The target is a RidA family protein with this sequence: MTGPAGDPGEVPPPVLRHASGGPWEDRFGYSRVVRSGPLAVTAGCTAVVDGMLRHPGDAAGQARVAFRTALAALAAVGITAERVVGSRMYVVDPADAEAVGDVHAEVFGDVRPAATMVVVAALLDPGMRVEVELTAWA

The starting antibody Fv, numbered sequentially along each chain, is: VH: QVQLVQSGAEVKKPGSSVKVSCKASGGSFTKSAIHWVRQAPGQGLEWIGRIFPQNGKTNYNQKFKGRATITADKSTSTAYMELSSLRSEDTAVYYCARNDILIVGVLDYWGQGTLVTVSS VL: QIQLTQSPSSLSASVGDRVTITCSASSSVNDIYWYQQKPGKAPKAWIYETSNLESGVPSRFSGSGSGTDYTLTISSLQPEDFATYYCQQDSSYSSTFGGGTKVEIK

Modelled complex:
């Protein structure tokens, strides 16, 4: 048995991990995206870019940045938006649901992933209006 | 690559309307916002409004609300801006410009401009 | 509606000079976008999201700022930098442009 995956008869697909340089990734031990074979899952993405919350108070603007970050993470592991099969949107104010949903439709209207939107009690920064995650199958 | 091609120059009389077209190619029309911006001779840029072609949602500069109508036809990848009740101060070059919906605010591709002249 | 005031409205400078253009917003904005326009041409995107250079923009250009006060800086002016520069802000409901700054090479 010579491979890093252990089993000599079947070598599991490599697990690819991509970090986005966020301060919490090293501290709490997570990746922006993980890919194993055809499956890829992003961590939660928000409108924080380079330590700064973009578009405070603007849920649609925040959703655009969050999806941009999530899609860039998938691209870093070789996956395009057409392969997204699931999307989750966590909002803090139900009044923002349509604005975030409109952004989701603009991004994924031709892809049509299985989508979930829920209202949560809070996100980690009081200015955050939305957090998103994507699941893709290559 | 993305290209925006606008309809040709127009001469109009005061009180009439003009409709300018903007045909997009080389990119996903439904993953864009199409903005309209004008520039009077010797003057700066003035935002008129925008449309999101995927769902037809529009936003307008309040100055033009009631006179400007922005529409899009997904089947032809063409946006339109109609300006009614024209006055001489509406003489300007009218631009369409594209905003990738994931990069908030930036107008990364511009049409060539359409000169609209309002004179009697 | 947020108003953007650019200063100066025009300037003349020599090749090699450091040039700074300011854009002041009437209330806090998230980002400022900059455009370069040469006579007879459509504007070109130059700087997006305050400080990111568009592809092909020379490294002598930079953008910075936050809140209400933003700048575009050219560290060493070149003859091809003759143009008018516009700042822009964008919100979920509207967008506005500054009045422009015309840069002339002496």
């Amino acid at each position: 048995m010579t491979g890093p995956a252990g089993d000599p008869g079947e070598v599991p697909p490599p697990v690819l991990r991509h970090a986005s340089g966020g301060p919490w990734e090293d501290r709490f031990g997570y990746s922006r995206v993980v890919r194993s074979g055809p499956l890829a899952v992003t961590a939660g993405c928000t409108a924080v870019v380079d330590g700064m919350l973009r578009h405070p108070g603007d849920a649609a603007g925040q959703a655009r940045v969050a999806f941009r970050t999530a899609l860039a993470a998938l691209a870093a592991v070789g996956i395009t938006a057409e392969r997204v099969v699931g999307s989750r949107m966590y909002v803090v104010d139900p009044a923002d649901a349509e604005a975030v949903g409109d952004v989701h439709a603009e991004v994924f209207g031709d892809v049509r992933p299985a989508a979930t939107m829920v209202v949560v009690a809070a996100l980690l920064d009081p200015g955050m209006r939305v957090e998103v995650e994507l699941t893709a199958w290559a | 690559q993305v290209q925006l091609v606008q309809s040709g120059a127009e001469v109009k009389k005061p009180g009439s309307s003009v409709k300018v077209s903007c045909k997009a190619s080389g990119g996903s029309f439904t993953k864009s916002a199409i903005h309209w911006v004008r520039q009077a001779p010797g003057q700066g840029l003035e935002w008129i409004g925008r449309i999101f072609p995927q769902n037809g949602k529009t936003n307008y500069n309040q100055k033009f609300k009631g006179r400007a109508t922005i529409t899009a036809d997904k089947s032809t990848s063409t946006a339109y801006m109609e300006l009614s009740s024209l006055r001489s101060e509406d003489t300007a070059v009218y631009y369409c410009a594209r905003n990738d919906i994931l990069i908030v605010g930036v107008l990364d591709y511009w049409g060539q401009g359409t000169l609209v002249t309002v004179s009697s | 509606q947020i108003q953007l005031t650019q200063s100066p409205s025009s300037l003349s400078a020599s090749v090699g000079d450091r040039v700074t253009i300011t854009c002041s917003a009437s209330s806090s904005v998230n980002d400022i976008y900059w455009y370069q326009q040469k006579p007879g041409k459509a504007p070109k995107a130059w700087i997006y999201e305050t400080s990111n250079l568009e592809s092909g923009v020379p490294s002598r250009f930079s953008g910075s700022g936050s809140g209400t006060d933003y700048t575009l800086t050219i560290s060493s002016l070149q003859p091809e930098d003759f143009a008018t520069y516009y700042c822009q802000q964008d919100s979920s409901y509207s967008s506005t442009f500054g009045g422009g700054t015309k840069v002339e090479i002496k």

All structures and binding changes here are computed predictions, not laboratory measurements.

## Step 1: VL N30M

VL Asn30, in CDR-L1, rests against target His55 and hydrogen-bonds to its side chain and backbone. With methionine in its place, the modelled interaction gets much weaker, and the starting design remains the reference, the best design so far. The variant cannot be placed reliably on the target, plausibly because methionine lacks the hydrogen-bonding amide.

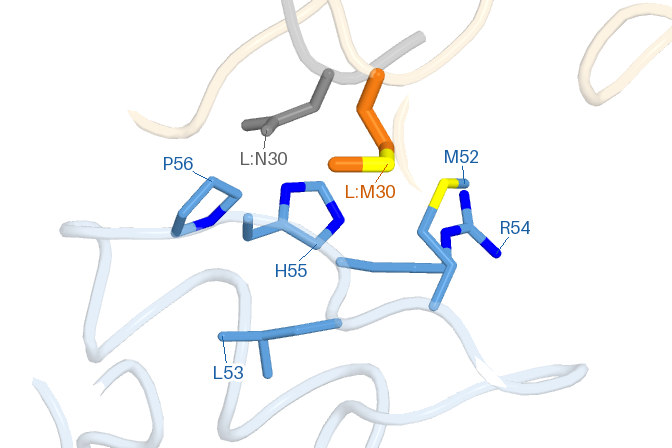
VL N30M is shown near target Arg54, His55 and Pro56, with the old side chain gray, the new one orange and target residues blue. These views use one predicted model apiece and draw its polar contacts as dashes; the description keeps to bonds found in a majority of the models.

## Step 2: VH F52Y

VH Phe52, in CDR-H2, lies against target Arg64 and Glu106. Tyrosine here is predicted to improve binding, and the variant becomes the reference. The ring keeps both neighbors and adds a hydrogen bond to Arg64, so the hydroxyl probably supplies a polar contact without sacrificing packing.

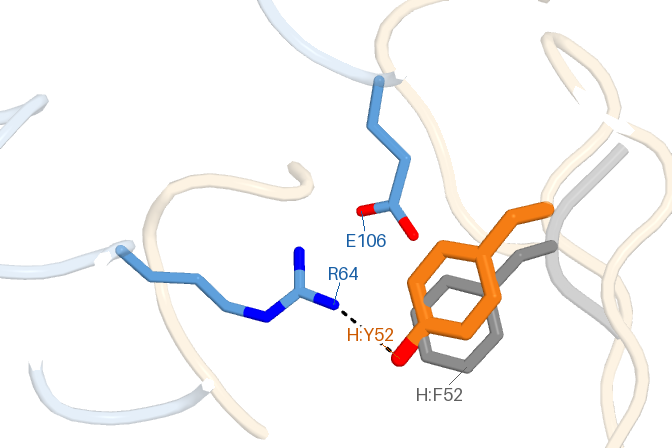
VH F52Y is shown with target Arg64 and Glu106.

## Step 3: VH N55T/VL N30R

VH Asn55 only grazes target Asp102, Ala105 and Glu106, while VL Asn30 hydrogen-bonds to target His55. Replacing both leaves predicted binding about level, and the reference stays. VH Thr55 settles against Ala105 and Glu106. VL Arg30 lies along target His55 and Pro56, hydrogen-bonding to the Pro56 backbone instead, and VL Glu49 gains a salt bridge to target Arg54. The replacements may each be neutral, or they may cancel.

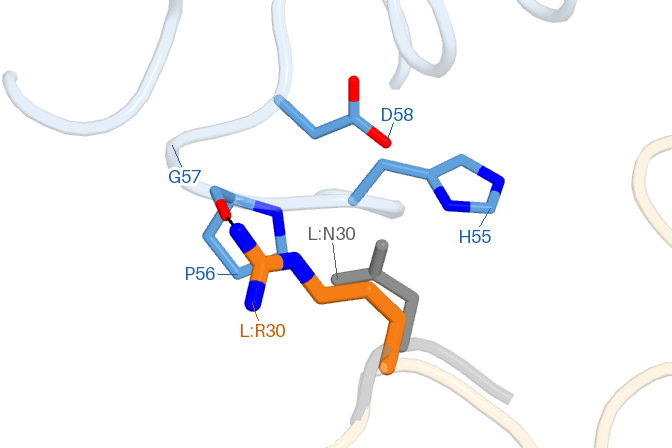
VL N30R is shown with target His55, Pro56 and Asp58.

## Step 4: VL D31K

In the reference, VL Asp31 of CDR-L1 sits at the edge of contact with target Arg54 and His55. The lysine variant comes out far behind in the prediction and is set aside. No dependable bound arrangement emerges, but repulsion between lysine and Arg54 is a reasonable explanation.

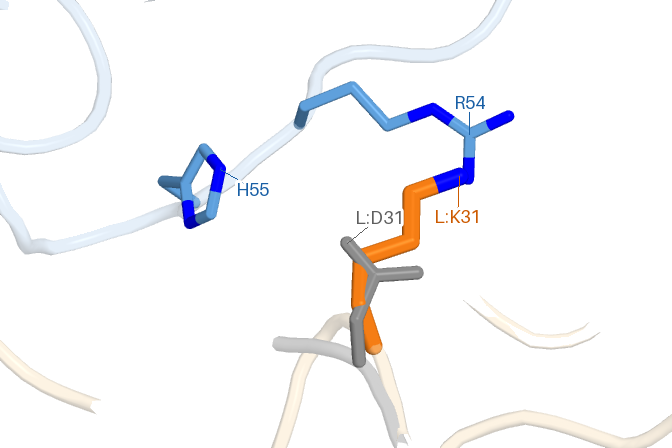
VL D31K is overlaid on the earlier design's pose, beside target Arg54 and His55.

## Step 5: VL E49T

VL Glu49, in CDR-L2, forms a salt bridge with Arg68 on a target helix. The threonine variant is expected to be a much weaker binder, so glutamate stays. Its position on the target is uncertain, though a short, neutral side chain cannot keep the ion pair, which likely accounts for the loss.

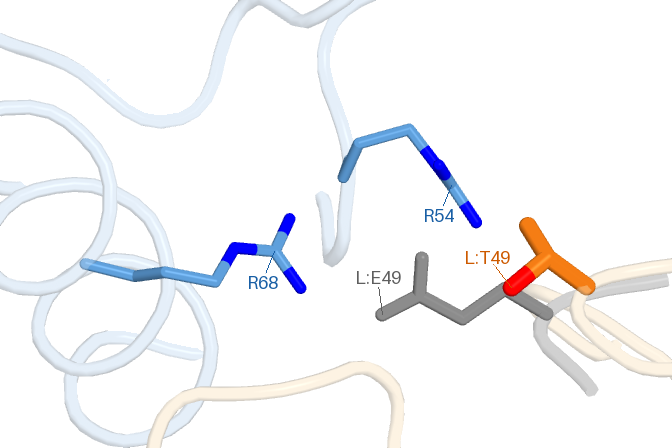
VL E49T is shown with target Arg54 and Arg68.

## Step 6: VH K57V/VL E49D

VH Lys57, in CDR-H2, pairs with target Asp102, as VL Glu49 does with target Arg68. Together the replacements are predicted to impair binding severely, and neither is kept. The complex is too uncertain to show contacts. Valine removes a charge and aspartate shortens the reach of another, so either or both could be responsible.

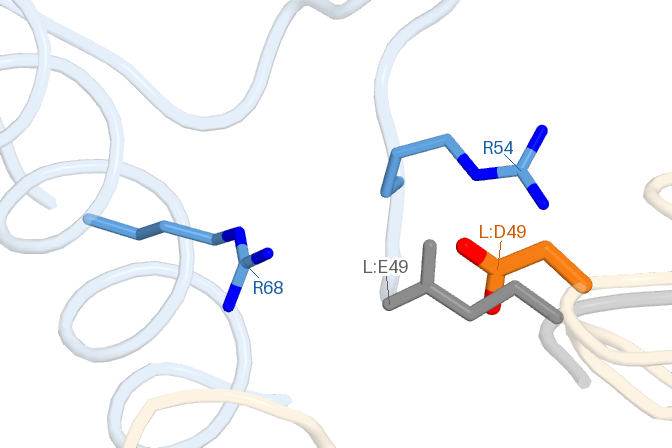
VL E49D is shown with target Arg54 and Arg68.

## Step 7: VH Y52V/VL S92E

VH Tyr52 contacts target Arg64 and Glu106, and VL Ser92, in CDR-L3, hydrogen-bonds to target Asp58 and the Gly61 backbone. The modelled interaction gets weaker with this pair, and the reference holds. VH Val52 touches Glu106 but loses Arg64. VL Glu92 meets target Ala60 and forms a salt bridge with Arg64, yet brings its negative charge close to Asp58. Both the missing ring and the repulsion may contribute.

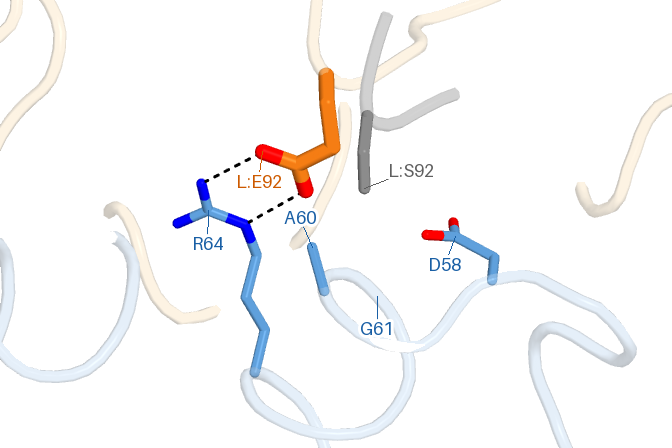
VL S92E is shown with target Asp58, Ala60, Gly61 and Arg64.

## Step 8: VH I101V/VL S91N

VH Ile101, in CDR-H3, hydrogen-bonds through its backbone to target Arg64 and leans on Glu106 and Val107. VL Ser91 scarcely reaches target Asp58. The variant comes out ahead in the prediction, and both replacements enter the reference. VH Val101 keeps the Arg64 and Glu106 contacts, while neighboring VH Leu102 takes over Val107. VL Asn91 remains peripheral. The smaller valine may let the loop seat better, but neither replacement is tested alone.

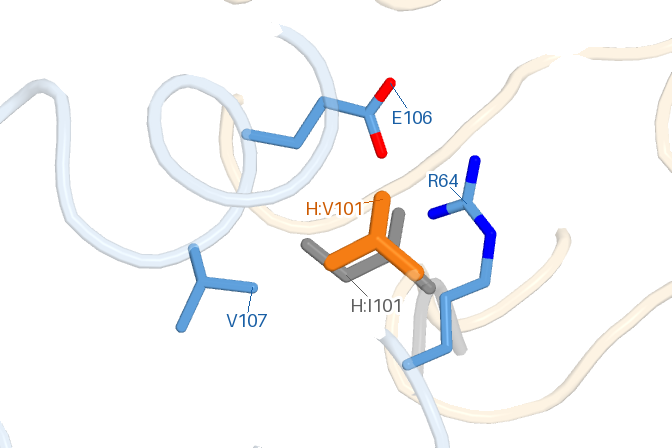
VH I101V is shown with target Arg64, Glu106 and Val107.

## Step 9: VL N30F/VL S92D

VL Asn30 and VL Ser92 hydrogen-bond to target His55 and Asp58, respectively. Changing both is predicted to impair binding greatly, so the reference stands. VL Phe30 lies against target His55 and Pro56 without the hydrogen bond. VL Asp92 bonds to target Arg64 and the Gly61 backbone but sits near Asp58, and VH Leu102 loses target Phe67. As in step 7, an acid here accompanies a setback despite a new salt bridge, which suggests repulsion, although the phenylalanine may share the blame.

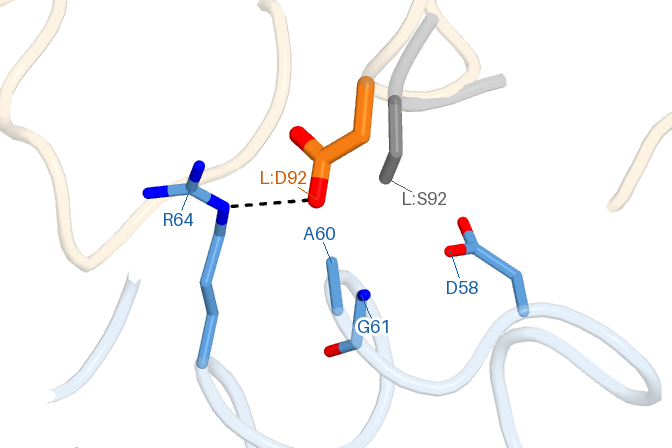
VL S92D is shown with target Asp58, Gly61 and Arg64.

## Step 10: VH K31H/VL E49W

In the current reference, VH Lys31 of CDR-H1 forms a salt bridge with target Glu82, and VL Glu49 pairs with target Arg54 and Arg68. The variant is expected to bind far more weakly and is dropped. It finds no trustworthy placement. Given step 5, exchanging the glutamate for a bulky, uncharged ring is the likelier cause.

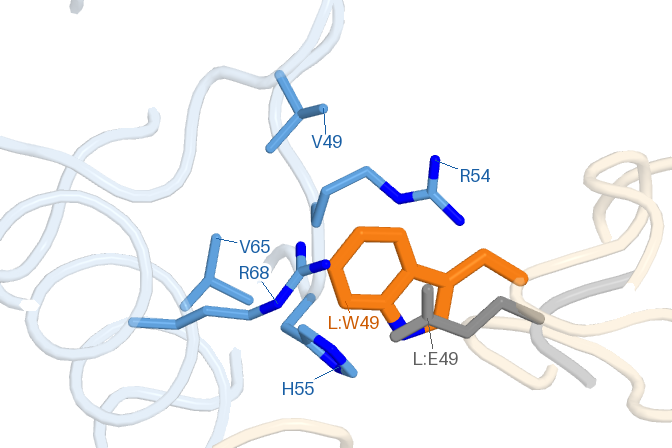
VL E49W is shown with target Arg54, His55, Val65 and Arg68.

## Step 11: VH N55T

VH Asn55, in CDR-H2, makes only glancing contact with target Asp102 and Ala105. With threonine as the sole replacement, the modelled interaction gets stronger, giving a new reference. VH Thr55 fits against Ala105, whose small nonpolar side chain probably suits threonine's methyl group. VL N30R may have masked this benefit in step 3, though the reference has also changed since then.

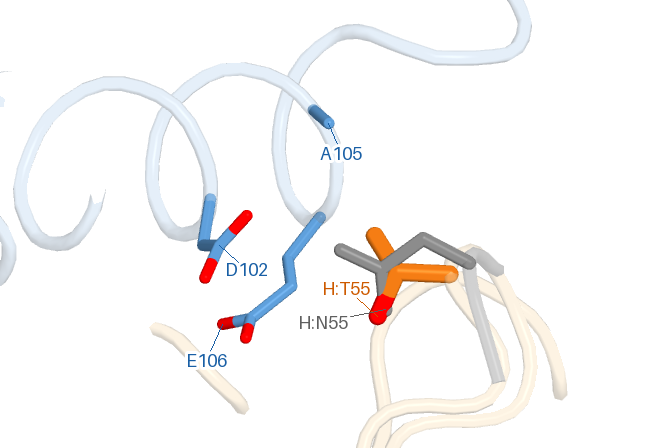
VH N55T is shown with target Asp102, Ala105 and Glu106.

## Step 12: VL D31E

VL Asp31 now forms a salt bridge with target Arg54. Glutamate makes little difference to predicted binding, and aspartate is retained. The longer side chain preserves the bridge and also rests on target His55. Read alongside step 4, this suggests that charge matters more than length here.

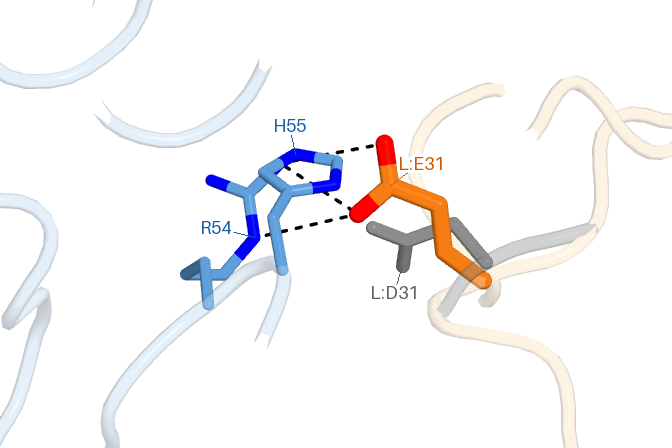
VL D31E is shown with target Arg54 and His55.

## Step 13: VH K31H

In this reference, VH Lys31 merely brushes target Ala81, Glu106 and Val107. The histidine variant comes out about even in the prediction and is not adopted. VH His31 lies against Val107 and hydrogen-bonds to its backbone, but VH Val104 loses contact with target Arg64, perhaps offsetting the gain. This tolerance further implicates VL E49W in step 10.

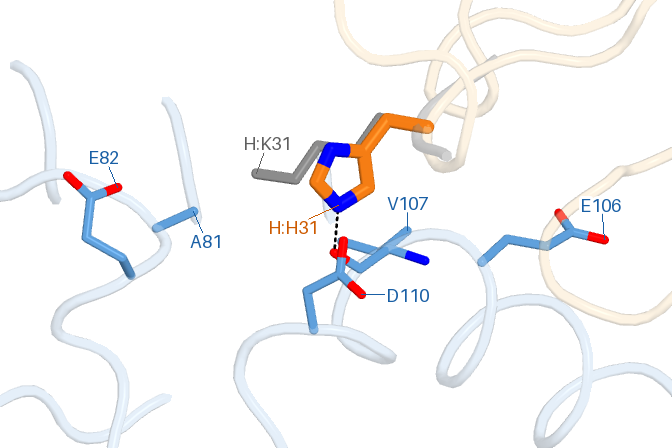
VH K31H is shown with target Ala81, Glu82, Glu106 and Val107.

## Step 14: VH Q54R/VL E49Y

VH Gln54, in CDR-H2, sits against target Glu106 and Gly109, while VL Glu49 pairs with target Arg68. The modelled interaction becomes far weaker, leaving the reference unchanged. VH Arg54 adds a salt bridge to target Asp110 and a hydrogen bond to the Glu106 backbone, and VH Thr55 also engages Glu106. However, VL Tyr49 only skims target His55 and Val65. Hydrogen bonds disappear from VH Thr30, VH Leu102 and VL Asn30 to target Asp110, Arg68 and His55, respectively. Losing the glutamate probably outweighs the gains, although the arginine's own effect is unknown.

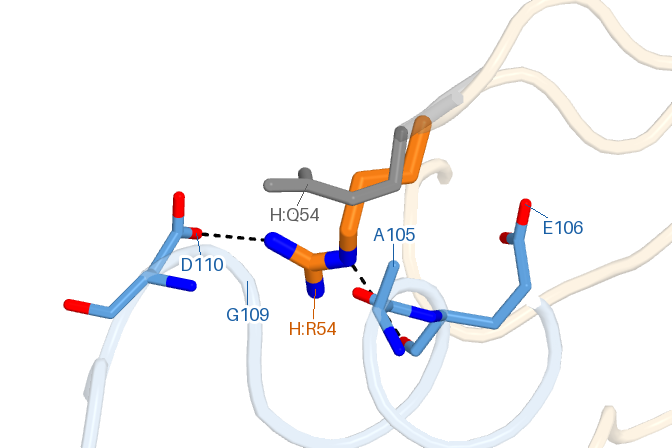
VH Q54R is shown with target Glu106, Gly109 and Asp110.

## The resulting design

The best design overall is the step 11 reference: VH: QVQLVQSGAEVKKPGSSVKVSCKASGGSFTKSAIHWVRQAPGQGLEWIGRIYPQTGKTNYNQKFKGRATITADKSTSTAYMELSSLRSEDTAVYYCARNDVLIVGVLDYWGQGTLVTVSS VL: QIQLTQSPSSLSASVGDRVTITCSASSSVNDIYWYQQKPGKAPKAWIYETSNLESGVPSRFSGSGSGTDYTLTISSLQPEDFATYYCQQDNSYSSTFGGGTKVEIK

It carries VH F52Y/VH N55T/VH I101V/VL S91N and is expected to be a much stronger binder than the start, with a confidently modelled interface.

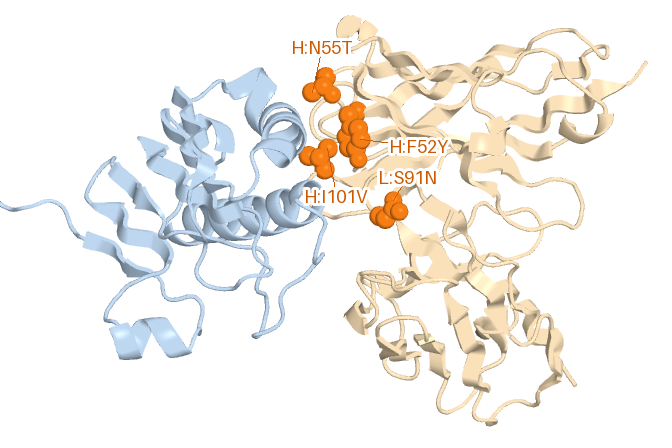
The final complex is shown with the target pale blue, the binder pale orange and side chains that differ from the start as orange spheres.

On the VL side, the predictions favor acids facing the target's arginines: aspartate or glutamate at VL 31 for Arg54, and glutamate at VL 49 for Arg68. They also favor small, neutral hydrogen-bonding residues at the target's loop, with VL Asn30 meeting His55 and VL Ser92 meeting Asp58.

On the VH side, they favor close packing against the target's helices, supported by polar contacts. VH Tyr52 offers a ring and hydroxyl to target Arg64, and compact VH Thr55 covers target Ala105. VH Lys57 pairs with target Asp102, and VH Thr30 hydrogen-bonds to target Asp110. The aliphatic run from VH Val101 to Val104 supplies backbone hydrogen bonds to target Arg64 and Arg68, and sets VH Leu102 against target Phe67, Leu71 and Val107.

The predictions argue most directly against giving up VL Glu49, placing a positive charge at VL 31 or putting methionine at VL 30. Paired replacements also caution against phenylalanine at VL 30, an acid at VL 92 and loss of the ring at VH 52. A new salt bridge is not enough for a predicted gain when established contacts are lost along the way.